The starting design is a 63-residue helical minibinder against a tetratricopeptide repeat protein from Algoriphagus.

Target: MSNLNRLRALHEFCETEPDNPFNWYALALEYQEHDPEKTSELFNKLLLEHPDYLPTYYPAAHFFSDQDDIEKALDIFEKGISLAKIQGETKTLNELSSALEMLKFENDLD

Starting binder: SDEAREERREQFQAQFQEMMDKLKELADDDDDDDEIDDLIDFLERLASSPGAGFFRKLVRKLA

This is the structural model for those sequences.
Amino acid sequence: MSNLNRLRALHEFCETEPDNPFNWYALALEYQEHDPEKTSELFNKLLLEHPDYLPTYYPAAHFFSDQDDIEKALDIFEKGISLAKIQGETKTLNELSSALEMLKFENDLD
Amino acid sequence: SDEAREERREQFQAQFQEMMDKLKELADDDDDDDEIDDLIDFLERLASSPGAGFFRKLVRKLA
Repeated sequence: MSNLNRLRALHEFCETEPDNPFNWYALALEYQEHDPEKTSELFNKLLLEHPDYLPTYYPAAHFFSDQDDIEKALDIFEKGISLAKIQGETKTLNELSSALEMLKFENDLD
Repeated sequence: SDEAREERREQFQAQFQEMMDKLKELADDDDDDDEIDDLIDFLERLASSPGAGFFRKLVRKLA
């Protein structure tokens, strides 16, 4: 409840510039600790409507892993890795790759 | 390309700065110091996208 003003402001950013994935990304992060249904909705929106928006992939994959949707988390990490390669984002590529390997290890996957 | 990568970084930085300024203004209107600490935590999460180390330094200057 202490963050109601921030939540309202973030919704206003999204309403003012609805085509800007940065705003939807920020809104998803705000909901992440409080409302998993809304968070899931927002990350899915980003992945569907802004698949080239690289910032989505790490937190989205981590979120779905925390929700025990391991198959979806793996898919998101793999798509994020492919996108990071295309965009030439080497640090992001390494971080996504490390997170993917950790998720595989934690779930006995190879 | 390097030019496209630099443009994406500049755009993210500008969008981050605009959002940070607005949210800081809202937090400053509330005389609750915990609101500033909570805002800093949110901004750090927003900037924690892989490769966003520069923005993490910027957020810490608010403290």

All structures and binding outcomes here come from computation, not experiment. Binder helix 1 lies across target F13 and F22 and reaches Q87 and E89 with its N-terminal arginines. Helix 2 covers target L10, A26 and L29, with salt bridges to R6 and E33. The following loop meets target Y58 and E95.

## Variant 1: position 15

The predicted affinity with Q15->L trails that of the starting design by a wide margin. This helix 1 glutamine hydrogen-bonds to target N20 and rests against F22. Leucine cannot make that bond, which may be why the model finds no reliable placement.

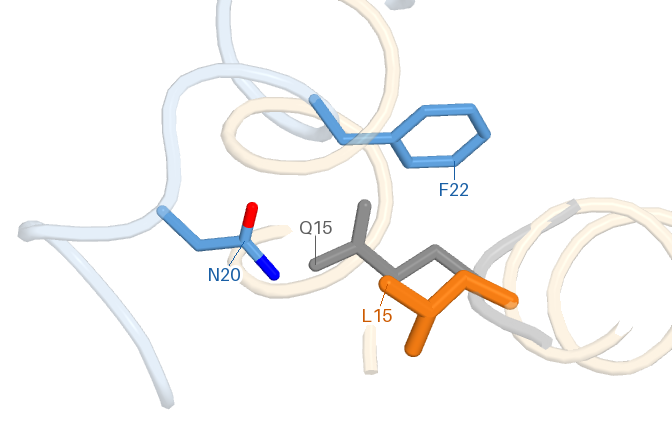
Q15->L overlaid on the earlier pose, with the old side chain gray, the new one orange and target N20 and F22 blue. In every panel, a dashed line is a polar contact in that particular model; only those that persist from model to model count as bonds in the text.

## Variant 2: position 50

The P50->D variant is expected to bind much more weakly. The loop proline sits against target Y58 and E95. In a shifted pose, aspartate forms a salt bridge with target K91 but lies near the like-charged E95, plausibly a poor trade for proline's fit.

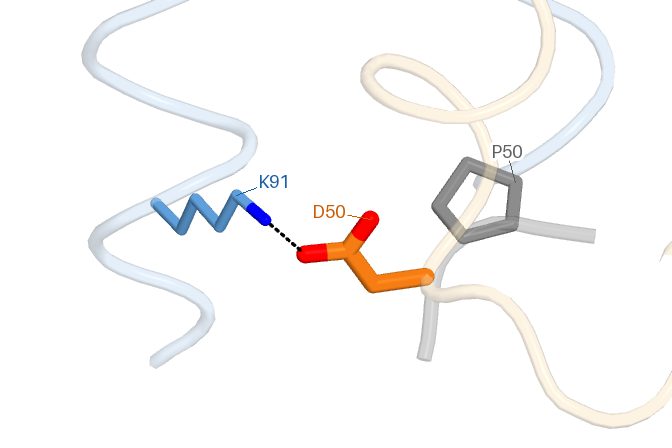
P50->D in the new pose, beside target K91.

## Variant 3: position 50

P50->A is predicted to weaken binding sharply. Alanine holds no lasting contact, and the binder shifts. No charge is added, so losing the ring's packing or rigidity seems costly in itself.

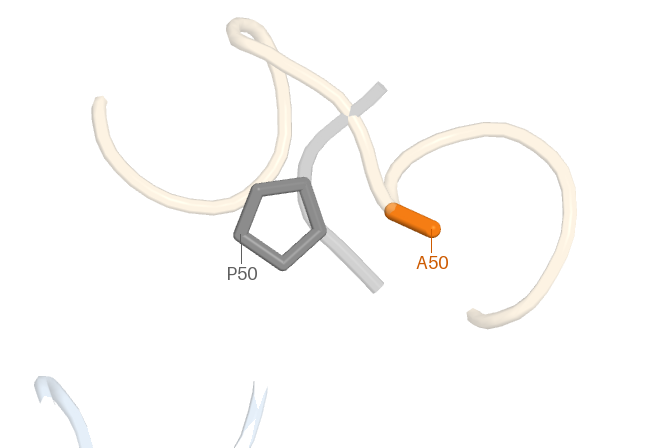
P50->A in the new pose, with no target residue close enough to draw.

## Variant 4: position 42

With F42->Q, the binder is expected to underperform the working design badly. This helix 2 phenylalanine nestles among target R6, L10, A26, L29 and E30. Polar glutamine probably cannot fill that largely nonpolar site, and no dependable pose emerges.

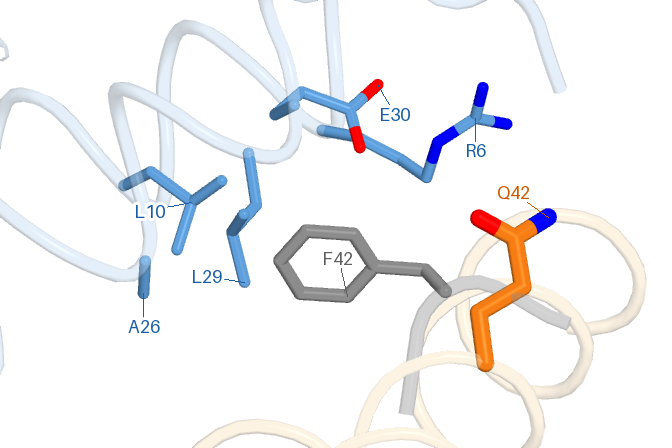
F42->Q among target R6, L10, A26, L29 and E30.

## Variant 5: position 23

After L23->Y, the binder is predicted to bind far more loosely. The helix 1 leucine leans on target R6. Tyrosine may be too bulky here, though the modelled complex is too uncertain to confirm that.

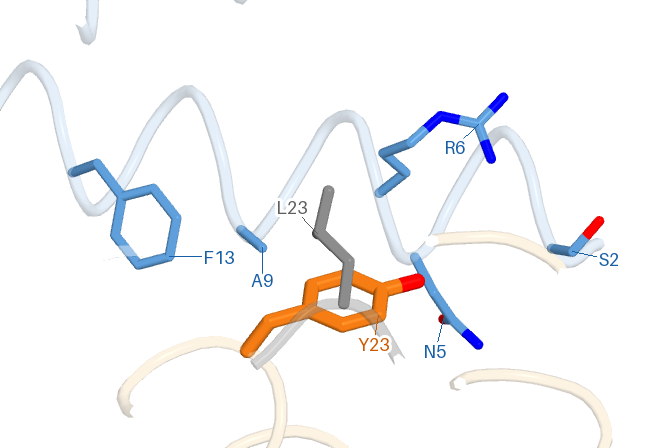
L23->Y near target R6, A9 and F13.

## Variant 6: positions 23, 42, 45 and 49

The L23->I/F42->Q/R45->D/S49->D variant is modelled as binding much less tightly, and its placement is unresolved. F42->Q is already damaging alone. R45->D also puts an acid where arginine paired with target E33, but neither its effect nor those at binder positions 23 and 49 can be separated out.

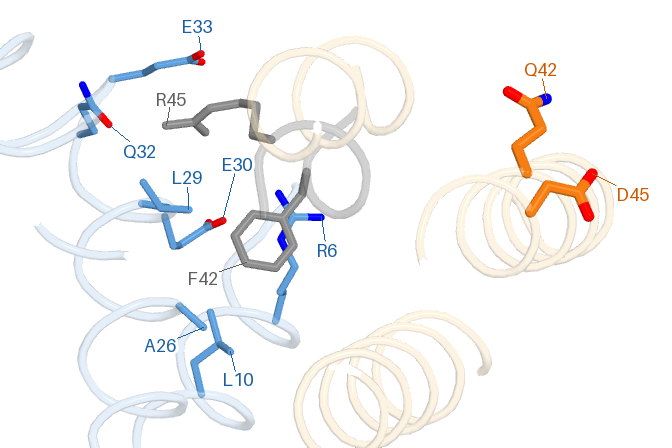
F42->Q/R45->D overlaid on the earlier pose, near target R6, L10, L29 and E33.

## Variant 7: positions 5, 9, 16 and 38

The computed affinity with R5->H/R9->N/F16->W/D38->W falls far below the working design's. Binder R9 has no regular partner, but R5 touches target E89, F16 meets target F22, and D38 pairs with target R6. The tryptophans could crowd the interface, but without a trustworthy pose the cause stays open.

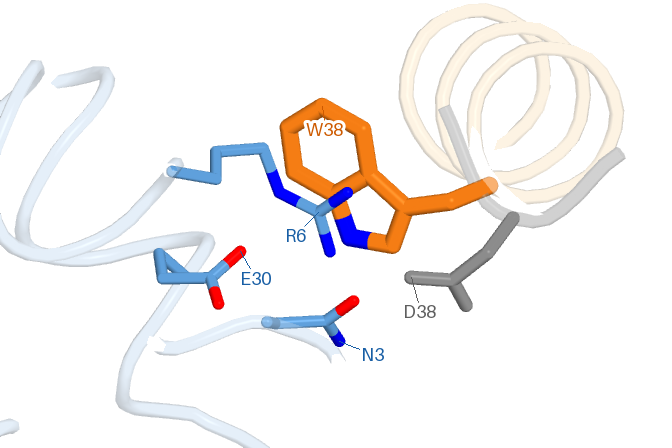
D38->W overlaid on the earlier pose, near target N3, R6 and E30.

## Variant 8: positions 15, 35, 38 and 49

The Q15->S/E35->A/D38->S/S49->A variant is expected to bind more strongly, and it becomes the working design. Binder S15 keeps the hydrogen bond to target N20 and the contact with F22, while S38 replaces the salt bridge to target R6 with a hydrogen bond. Binder A35 lets go of target S2, A49 still only grazes the surface, and R45 loses its salt bridge.

Small polar side chains apparently suffice at 15 and 38. The contacts don't explain the gain, however, and no single mutation can be credited.

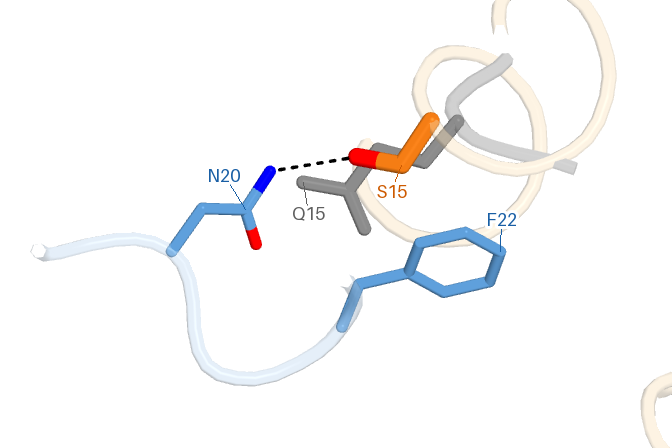
Q15->S beside target N20 and F22.

## Variant 9: position 12

F12->V is predicted to weaken binding. The helix 1 ring lies against target F22, Y25 and P55, whereas valine only brushes F22 and Y53. It is probably too short to cover this aromatic patch.

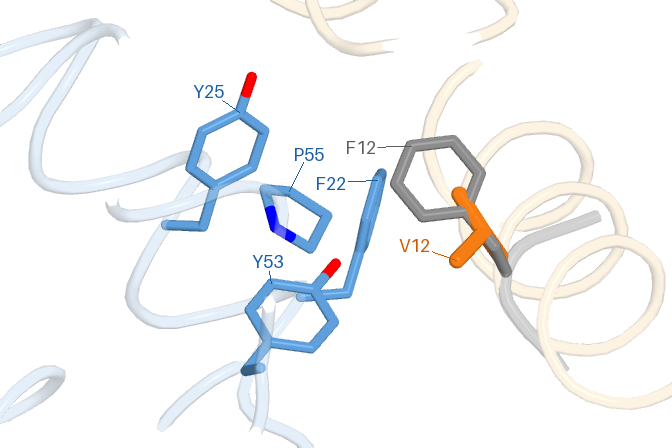
F12->V near target F22, Y25, Y53 and P55.

## Variant 10: position 46

With L46->K, the binder is expected to fall well behind the working design. This helix 2 leucine fits against target F22, Y25 and A26, and its backbone hydrogen-bonds to Y25. Lysine reaches only target L29 in a shifted pose, suggesting that the hydrophobic site tolerates a charge poorly.

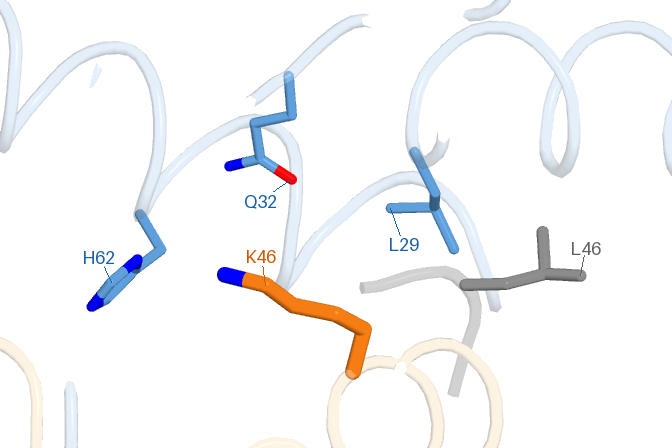
L46->K in the new pose, near target L29, Q32 and H62.

## Variant 11: position 19

After M19->N, the binder is predicted to bind tighter, and this mutation is carried forward. The helix 1 methionine touches target L10, F13, F22 and A26. Asparagine keeps only F13 of these but adds a hydrogen bond to target N23.

Binder F12 also gains contacts with the target's D19 and N20, including a backbone hydrogen bond, while binder R5 and R8 lose contacts with target E89 and Q87. The new polar bonds may position helix 1 well enough to outweigh the lost packing.

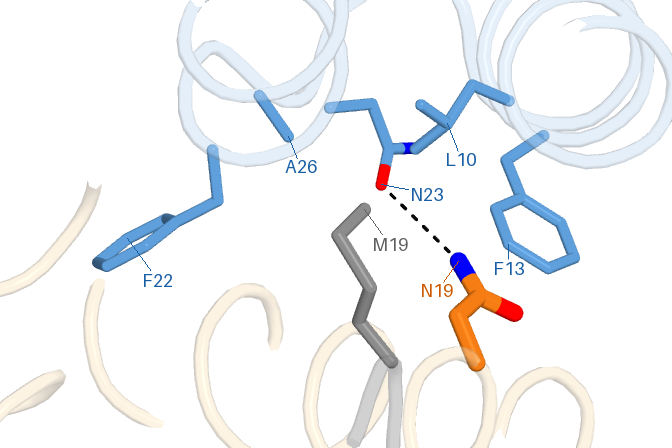
M19->N among target L10, F13, F22, N23 and A26.

## Variant 12: positions 13, 19, 50 and 54

The Q13->K/N19->L/P50->E/F54->E variant is modelled as binding less tightly than the working design. Binder L19 regains target L10 and F22 but cannot hydrogen-bond to N23. Binder positions 13 and 54 both leave target F22, and E50 gives up target Y58, T92 and E95. The pose moves too, and any of these losses could contribute.

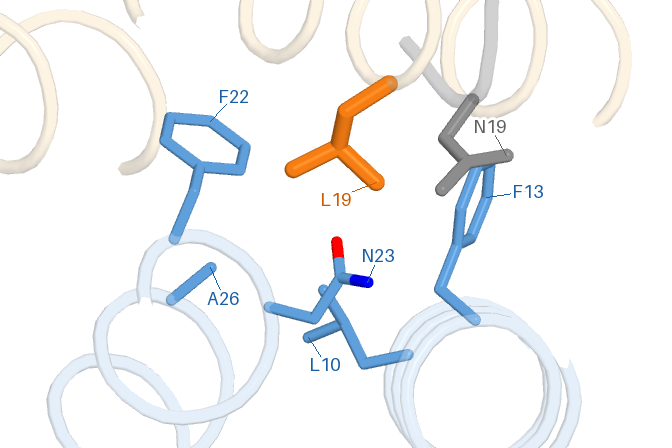
N19->L among target L10, F13, F22, N23 and A26.

## Variant 13: positions 19, 51, 54 and 55

The predicted affinity with N19->I/G51->S/F54->E/F55->I is far below the working design's. The binder adopts a different pose, without the hydrogen bonds from position 19 to target N23 and from the position 51 backbone to target T92. Both helix 3 rings that met target F22 are also gone. No one mutation can be singled out.

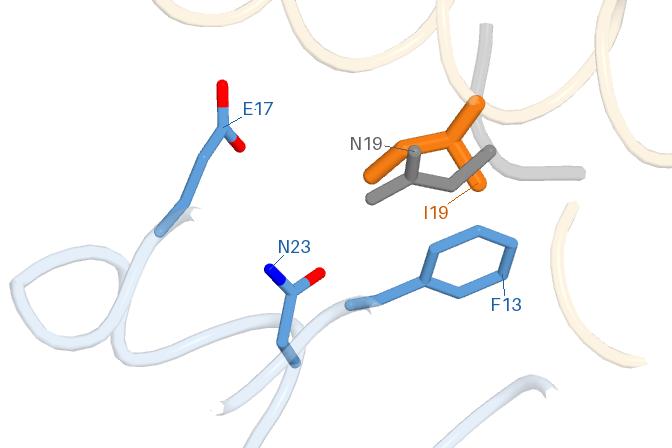
N19->I near target F13, E17 and N23.

## Variant 14: position 50

The P50->E variant is expected to bind much more weakly. Proline now contacts target Y58, T92 and E95, while glutamate finds no stable partner. The binder shifts and its F12 leaves target D19 and N20, which suggests that the proline helps seat distant parts of the interface.

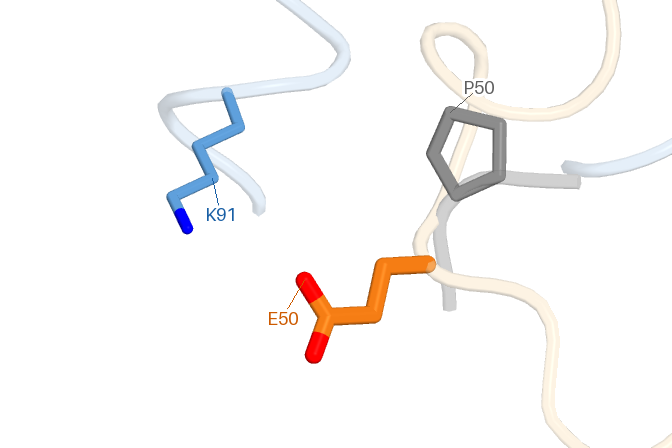
P50->E in the new pose, near target K91.

## Variant 15: position 54

F54->E is predicted to weaken binding. Both side chains touch target F22, so the contacts alone don't explain it. A carboxylate is plausibly a poorer neighbor for that ring than phenylalanine.

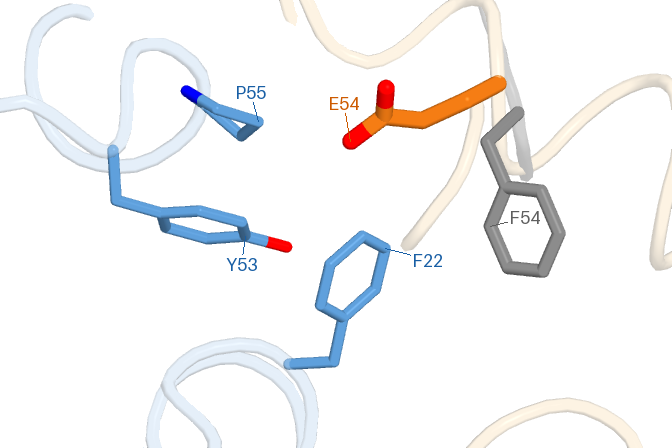
F54->E near target F22, Y53 and P55.

## Variant 16: position 50

With P50->A, the binder is expected to underperform the current working design. Alanine just skims target Y25, the pose slides, and binder F12 again loses target D19 and N20. As in the starting design, a small neutral residue does not seem to replace the ring.

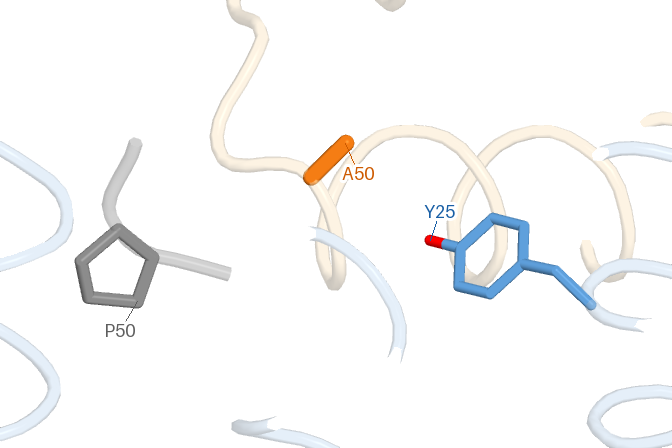
P50->A in the new pose, near target Y25.

## What the predictions favor

The best design overall is variant 11, which carries Q15->S/M19->N/E35->A/D38->S/S49->A. It is predicted to bind better than the start, and its interface is modelled with confidence.

Final binder: SDEAREERREQFQASFQENMDKLKELADDDDDDDAIDSLIDFLERLASAPGAGFFRKLVRKLA

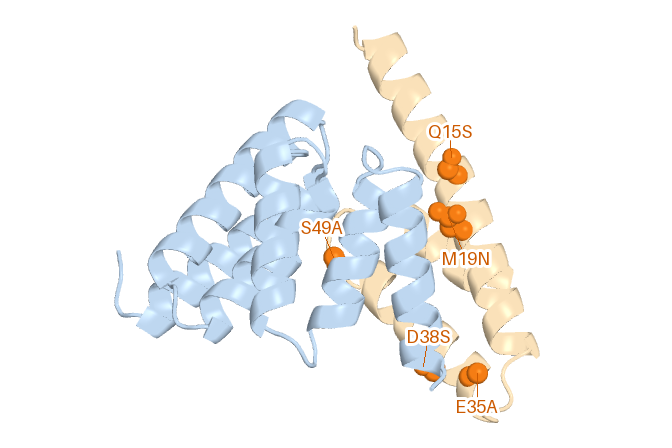
The final complex, with the target pale blue, the binder pale orange and side chains that differ from the start as orange spheres.

The predictions favor a hydrophobic center on the binder: F42 against target L10 and A26, L46 against Y25, A26 and L29, and the rings of F12 and F54 around target F22. Binder P50, against target Y58, T92 and E95, is favored over every replacement tried.

Around that center they favor compact hydrogen-bonding residues, most clearly binder N19 facing target N23. Serines at binder positions 15 and 38 also fit, bonding in the final model to target E17 and to N3 and R6 respectively, though they are tested only as part of a group.

The changes to avoid are a polar or charged residue at binder positions 42, 46 or 54, a short side chain at 12, leucine at 15, tyrosine at 23, and loss of the proline at 50.